# Nanobody binding to a bacterial GNAT family N-acetyltransferase

Target, a bacterial GNAT family N-acetyltransferase (possibly one domain of it): MDAQVTHQARPGGGLFCIEEGGKRVAEMTYRRLGESHILIDHTFVDPALRGRGVARQLLDAAVAWARASRTRVSASCSYVVTQFARDPSLRDVQA

Starting nanobody, numbered sequentially along the chain: QVQLQESGGGLVQAGGSLRLSCAASGSIISKYITTWYRQAPGKQREWVATMLTDGSTSYASSVEGRFTLSRDNAKNTVYLQMNSLKPEDTAVYYCNLINHREDYWGQGTQVTVSS

Predicted starting complex, target first:
Amino acid sequence: MDAQVTHQARPGGGLFCIEEGGKRVAEMTYRRLGESHILIDHTFVDPALRGRGVARQLLDAAVAWARASRTRVSASCSYVVTQFARDPSLRDVQA
Amino acid sequence: QVQLQESGGGLVQAGGSLRLSCAASGSIISKYITTWYRQAPGKQREWVATMLTDGSTSYASSVEGRFTLSRDNAKNTVYLQMNSLKPEDTAVYYCNLINHREDYWGQGTQVTVSS
């Protein structure tokens, strides 16, 4: 995957996404729950890209941003809930 | 199937108060994170206040000290008490209930604060 993850922040939330050829092929959205607290609520990856680590690429970008901004992360989407349960290295950002 | 009903909006003079209600049916409201957002015409939706499932609360800096969340489990309702209202608080206010499986939005209630 050559495409870079882009972050679009908004007053009430935001998203991390990947575009190829002008098409959004993956995204991970979040909503704000506090000034330093977000909830990741949706993960989408184009089925053609499954098995290539794209969802993890999105999560890693979100986690890097959360660490840099001292933001705690909760999850309601199944992908991120599973990653938080399985990966102790992500515990520093978990709310 | 969870249903949300927001109510309590209206027209109020600056300095006045309103209490918004987010009432749930079909499930117990305390199982969800309850969050209020608002959207003024021509602006992006913004975060206002959150009550976590354990009852702890947080507020956007623009409303802290003026707005207060509370929950009445017997009425299955979360309230947003809005005091010292300003014209910039004019917006449609949305209640959201979310947990790891479910995500419900109300239809919104209009708050208009006249100067």

All structures and effects on binding here were computed, and none was measured.

## CDR3 facing the target's R31

The predicted effect of N96S on binding was negative, so the starting design remained the running best. The binder's N96, in CDR3, hydrogen-bonded to R31 on a target strand. The shorter serine kept that bond, and the binder's Y37, I98 and W105 gained contacts with R31, so the contacts did not explain the decline.

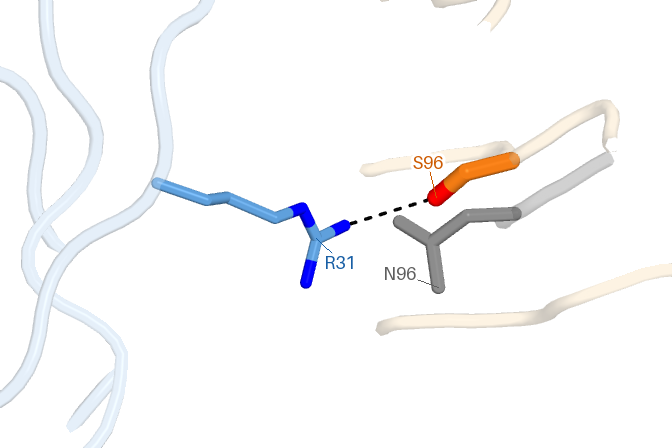
N96S beside the target's R31, with the old side chain in gray, the new one in orange and target residues in blue. These views use one predicted model apiece and draw its polar contacts as dashes; some don't hold up in repeat predictions, and the text doesn't count them.

D103Q was predicted to impair binding severely. The binder's D103, also in CDR3, formed a salt bridge with the target's R31 while lying near the like-charged target residue D41. With neutral glutamine, the nanobody could not be placed reliably, suggesting that attraction to R31 outweighed any repulsion from D41.

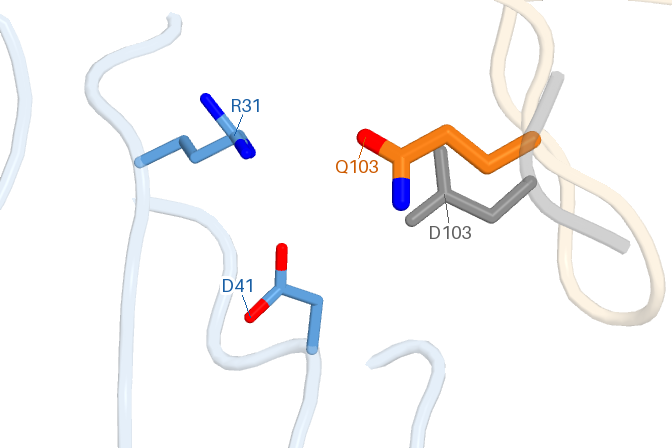
D103Q with the target's R31 and D41.

With N96F+D103K, the binder was expected to grip the target far worse, and its position became uncertain. Phenylalanine could not replace the asparagine's hydrogen bond to the target's R31, and lysine put a positive charge where the salt bridge had been. Either could have been responsible.

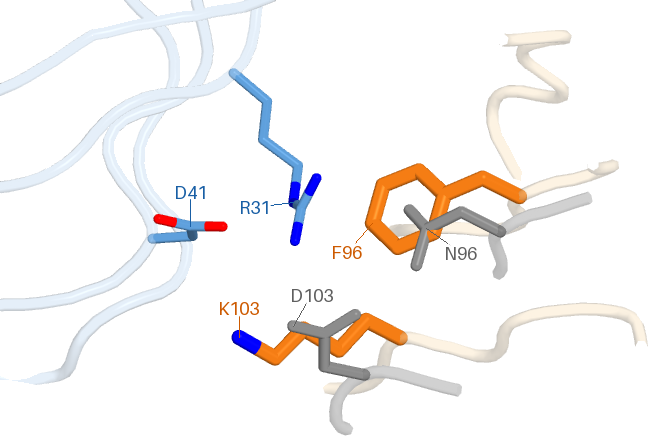
N96F+D103K with the target's R31 and D41.

After D103S, the modelled interface was plausibly much less stable, with no dependable binding arrangement. Serine can hydrogen-bond, but it is short and uncharged, and so probably a poor stand-in for a carboxylate facing the target's R31.

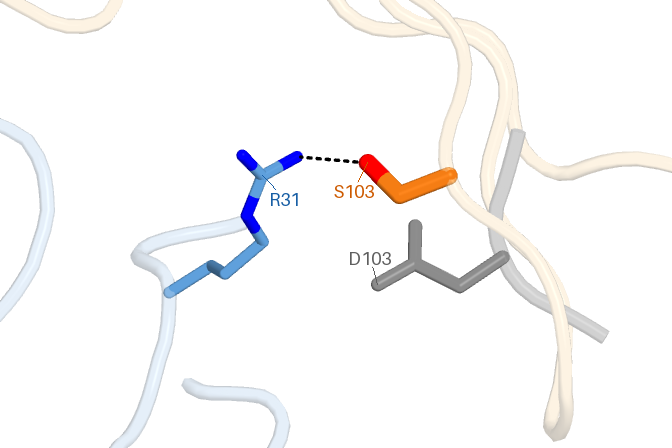
D103S with the target's R31.

The N96G+D103N variant was scored against the running best, and its predicted binding was far worse. No convincing complex emerged. Asparagine kept roughly the shape of D103 without its charge, while glycine removed the other side chain bonded to the target's R31. The two losses could not be separated.

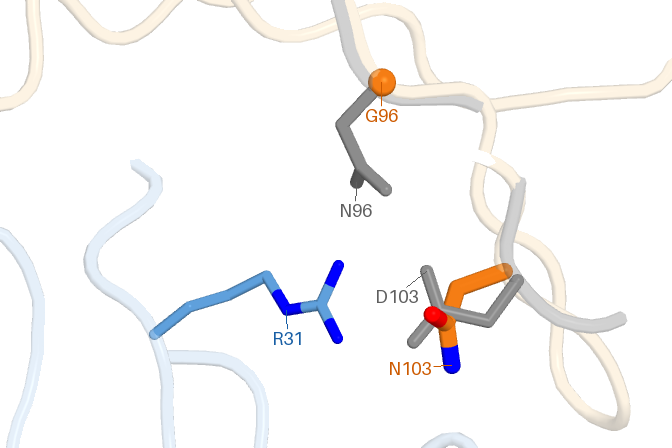
N96G+D103N with the target's R31, the variant laid onto the earlier design's pose.

## Along the target's R31–L33 strand and near L39

The computed effect of T35L+I98V on binding was strongly negative. The binder's T35, in CDR1, had only grazed the target's R32 and L33, while its I98, in CDR3, had rested against L39 and S76. The variant had no trustworthy placement, leaving open whether the bulkier leucine, the smaller valine or both were at fault.

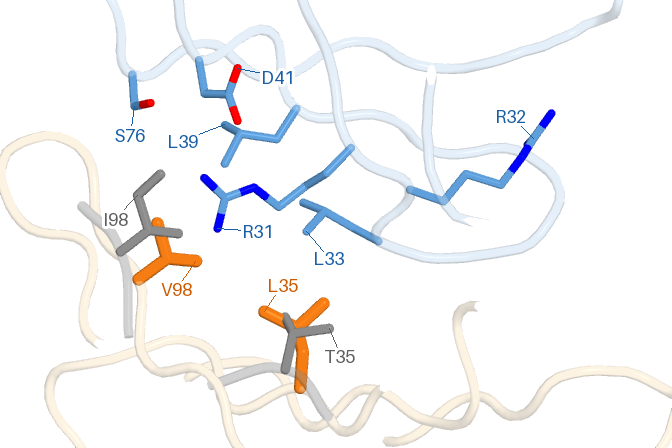
T35L+I98V with the target's R31, R32, L33, L39, D41 and S76.

S58L+I98V brought no net change in predicted binding and was not carried forward. In CDR2, leucine gave up the hydrogen bond from S58 to the target's L33 backbone and only brushed L33 and G34. Valine kept the packing against the target's L39 but lost that against S76. Its tolerance here made T35L the likelier cause of the previous result, although neither was tested alone.

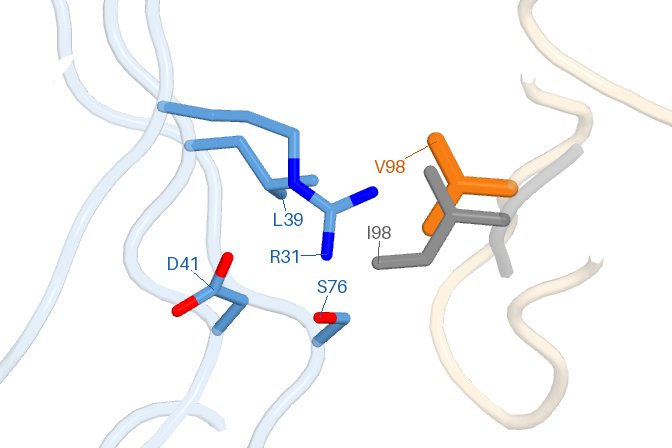
I98V with the target's R31, L39, D41 and S76.

With D103T, the modelled binder gripped far worse and found no settled position. Threonine, like serine, offered a hydroxyl in place of a charge, which again pointed to the salt bridge with the target's R31 as an anchor.

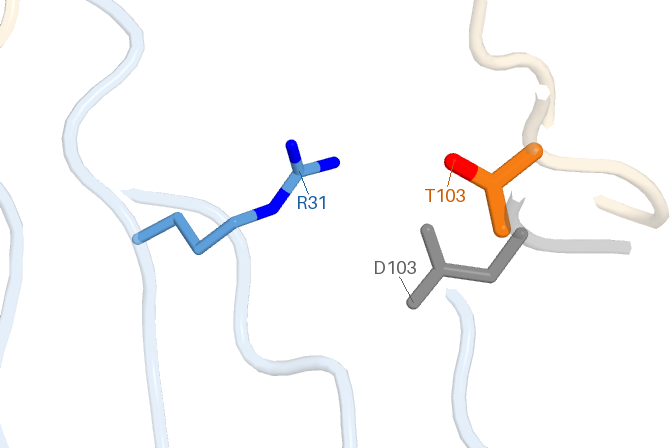
D103T with the target's R31.

The predicted interface after N96Q was plausibly far less stable, and the complex could not be modelled with confidence. Glutamine retained the amide that had bonded to the target's R31 but carried it one carbon farther out. Since the shorter serine had also done worse, this site appeared sensitive to side-chain length.

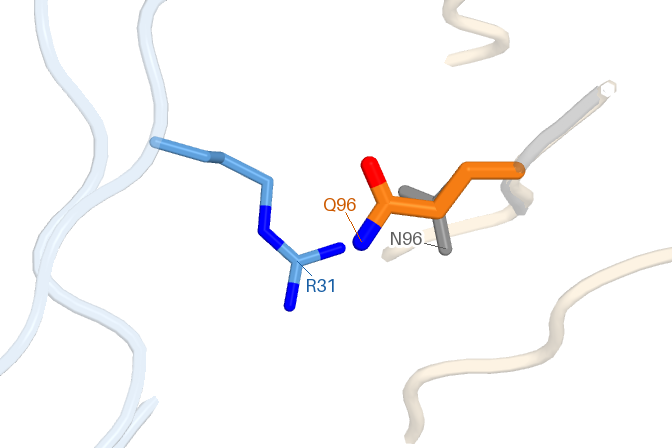
N96Q with the target's R31, the variant laid onto the earlier design's pose.

## CDR3 near the target's L39, S76 and V81

Set against the running best, N99G+H100E was judged worse in computed binding. The binder's N99 had lightly touched the target's loop residue S76, and H100 had done the same with S76 and the helical V81. Neither replacement kept a steady contact, and the binder's I33 also lost its packing against the target's L33. Added flexibility from glycine or a charge near V81 may have unsettled the fit.

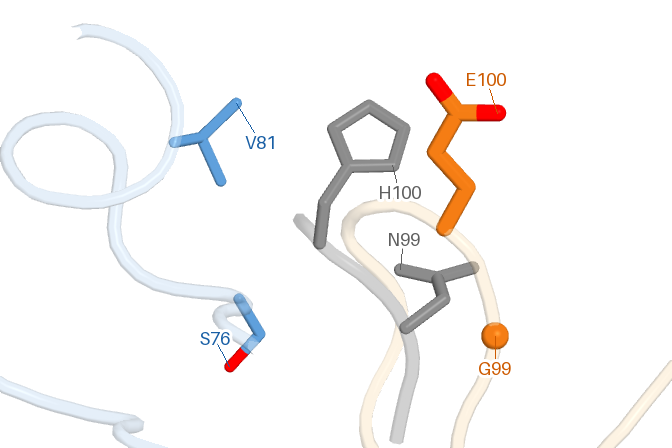
N99G+H100E with the target's S76 and V81.

The effect of H100L on binding was predicted to be positive, and this variant became the running best. Leucine kept the histidine's light contacts with the target's S76 and V81 and added one with A75. A nonpolar side chain may have suited the alanine and valine better, though such faint contacts were only a partial explanation.

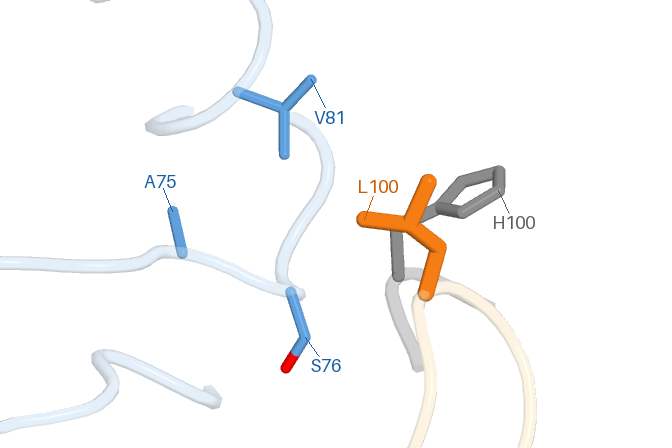
H100L with the target's A75, S76 and V81.

I98A, made on the H100L design, led to a large predicted impairment. Isoleucine had packed against the target's L39, whereas alanine merely skimmed L39 and R31. Elsewhere, the binder's W105 came to rest against R31, and its D103 lay close to the target's like-charged D41 again. Given the earlier tolerance of valine, position 98 seemed to need enough hydrophobic bulk to reach L39.

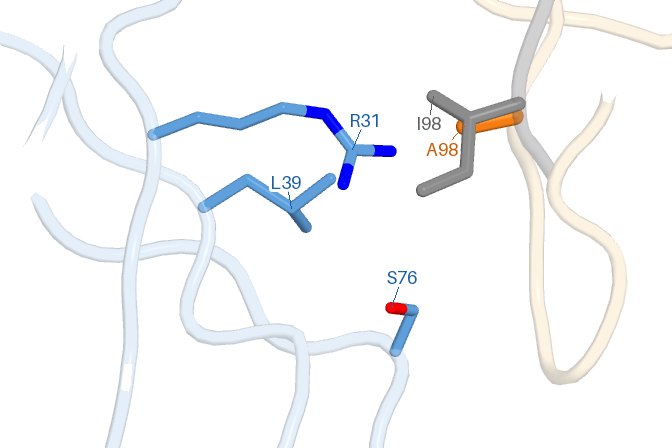
I98A with the target's R31, L39 and S76.

## Around the target's L33–H37 turn and R31

With I33H+S58D, the binder was predicted to grip the target better, and both substitutions joined H100L in the running best. In CDR1, histidine packed against the target's L33 as isoleucine had. In CDR2, aspartate traded the serine's bond to the L33 backbone for packing against the target's G34 and a hydrogen bond to the E35 backbone. The binder's L52 also gained packing against the target's H37. This wider hold on the turn may explain the gain, but neither substitution could be credited alone.

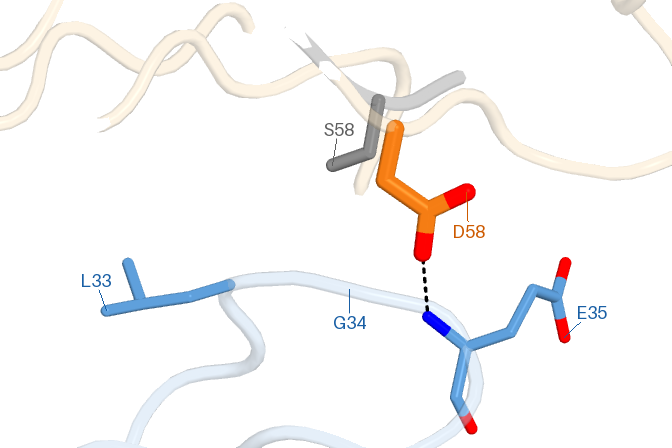
S58D with the target's L33, G34 and E35.

After T35Q+Y59L, the computed interface was plausibly much less stable, with no reliable docking position. The binder's T35 had made only slight contact with the target's R32 and L33, as had Y59, in CDR2, with E35. Both variants that enlarged position 35 fared badly, hinting at limited room there, but each carried a second substitution.

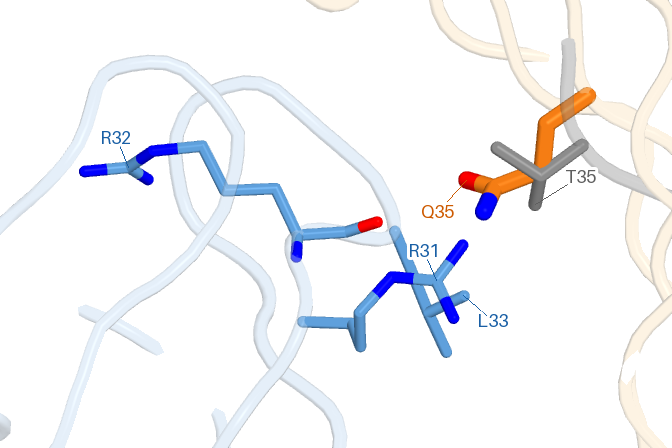
T35Q with the target's R31, R32 and L33.

Compared with the running best, D58R+N96K was judged far worse in predicted binding, and its placement was uncertain. Arginine replaced the aspartate that had fitted against the target's G34 and E35, while lysine replaced a hydrogen-bond partner of R31 with a like charge. Both were long, positive side chains in sites that had held short ones, and either could have disrupted the fit.

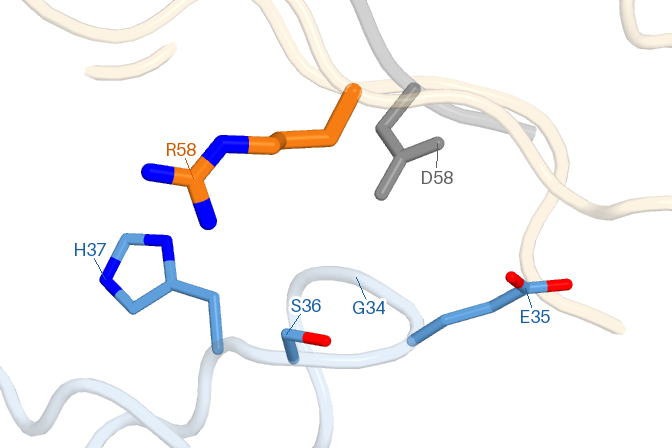
D58R with the target's G34, E35, S36 and H37.

The predicted effect of D103F was strongly negative, and no credible complex was obtained. An aromatic ring can stack against arginine, but here it apparently could not make up for the salt bridge with the target's R31.

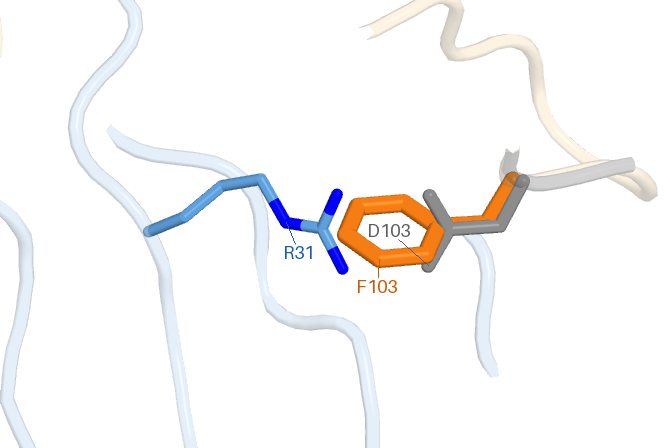
D103F with the target's R31, the variant laid onto the earlier design's pose.

## The interface as a whole

The best design carried I33H+S58D+H100L. It was predicted to bind better than the starting nanobody, through a confidently modelled interface.

Its sequence: QVQLQESGGGLVQAGGSLRLSCAASGSIISKYHTTWYRQAPGKQREWVATMLTDGSTDYASSVEGRFTLSRDNAKNTVYLQMNSLKPEDTAVYYCNLINLREDYWGQGTQVTVSS

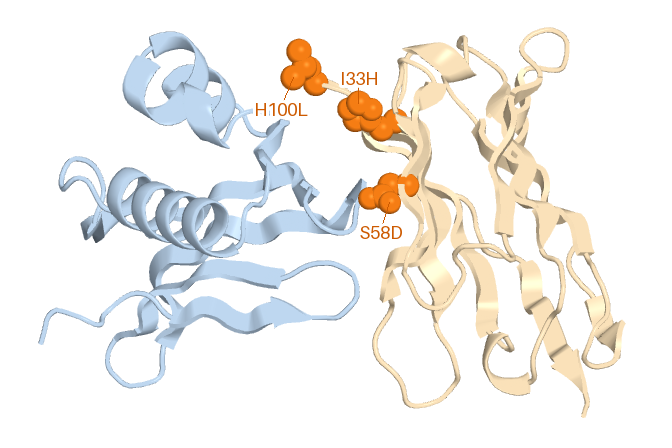
The final complex, with the target in pale blue, the binder in pale orange and the side chains that differ from the start as orange spheres.

The predictions favored, above all, a binder that met the target's R31 with aspartate at 103 and asparagine at 96. Every replacement at 103 was far worse, although glutamate was not tried. Binder position 98 called for a branched hydrophobic side chain against the target's L39, and position 100 did better with leucine near A75, S76 and V81. Histidine at 33 and aspartate at 58 were favored as a pair, holding the target's L33 and the G34–E35 turn.

Much of the remaining modelled interface came from residues that were never varied. The binder's framework residues Q44, R45, E46 and W47 met the target's P11–G12 loop, while its Y37, W47, T50 and S61 lined the target from R31 to E35.

The predictions argued against removing the negative charge at 103, replacing the asparagine at 96 or shrinking 98 to alanine. Larger side chains at 35, arginine at 58, glycine at 99 and glutamate at 100 also looked unfavorable, though each was seen only alongside another substitution.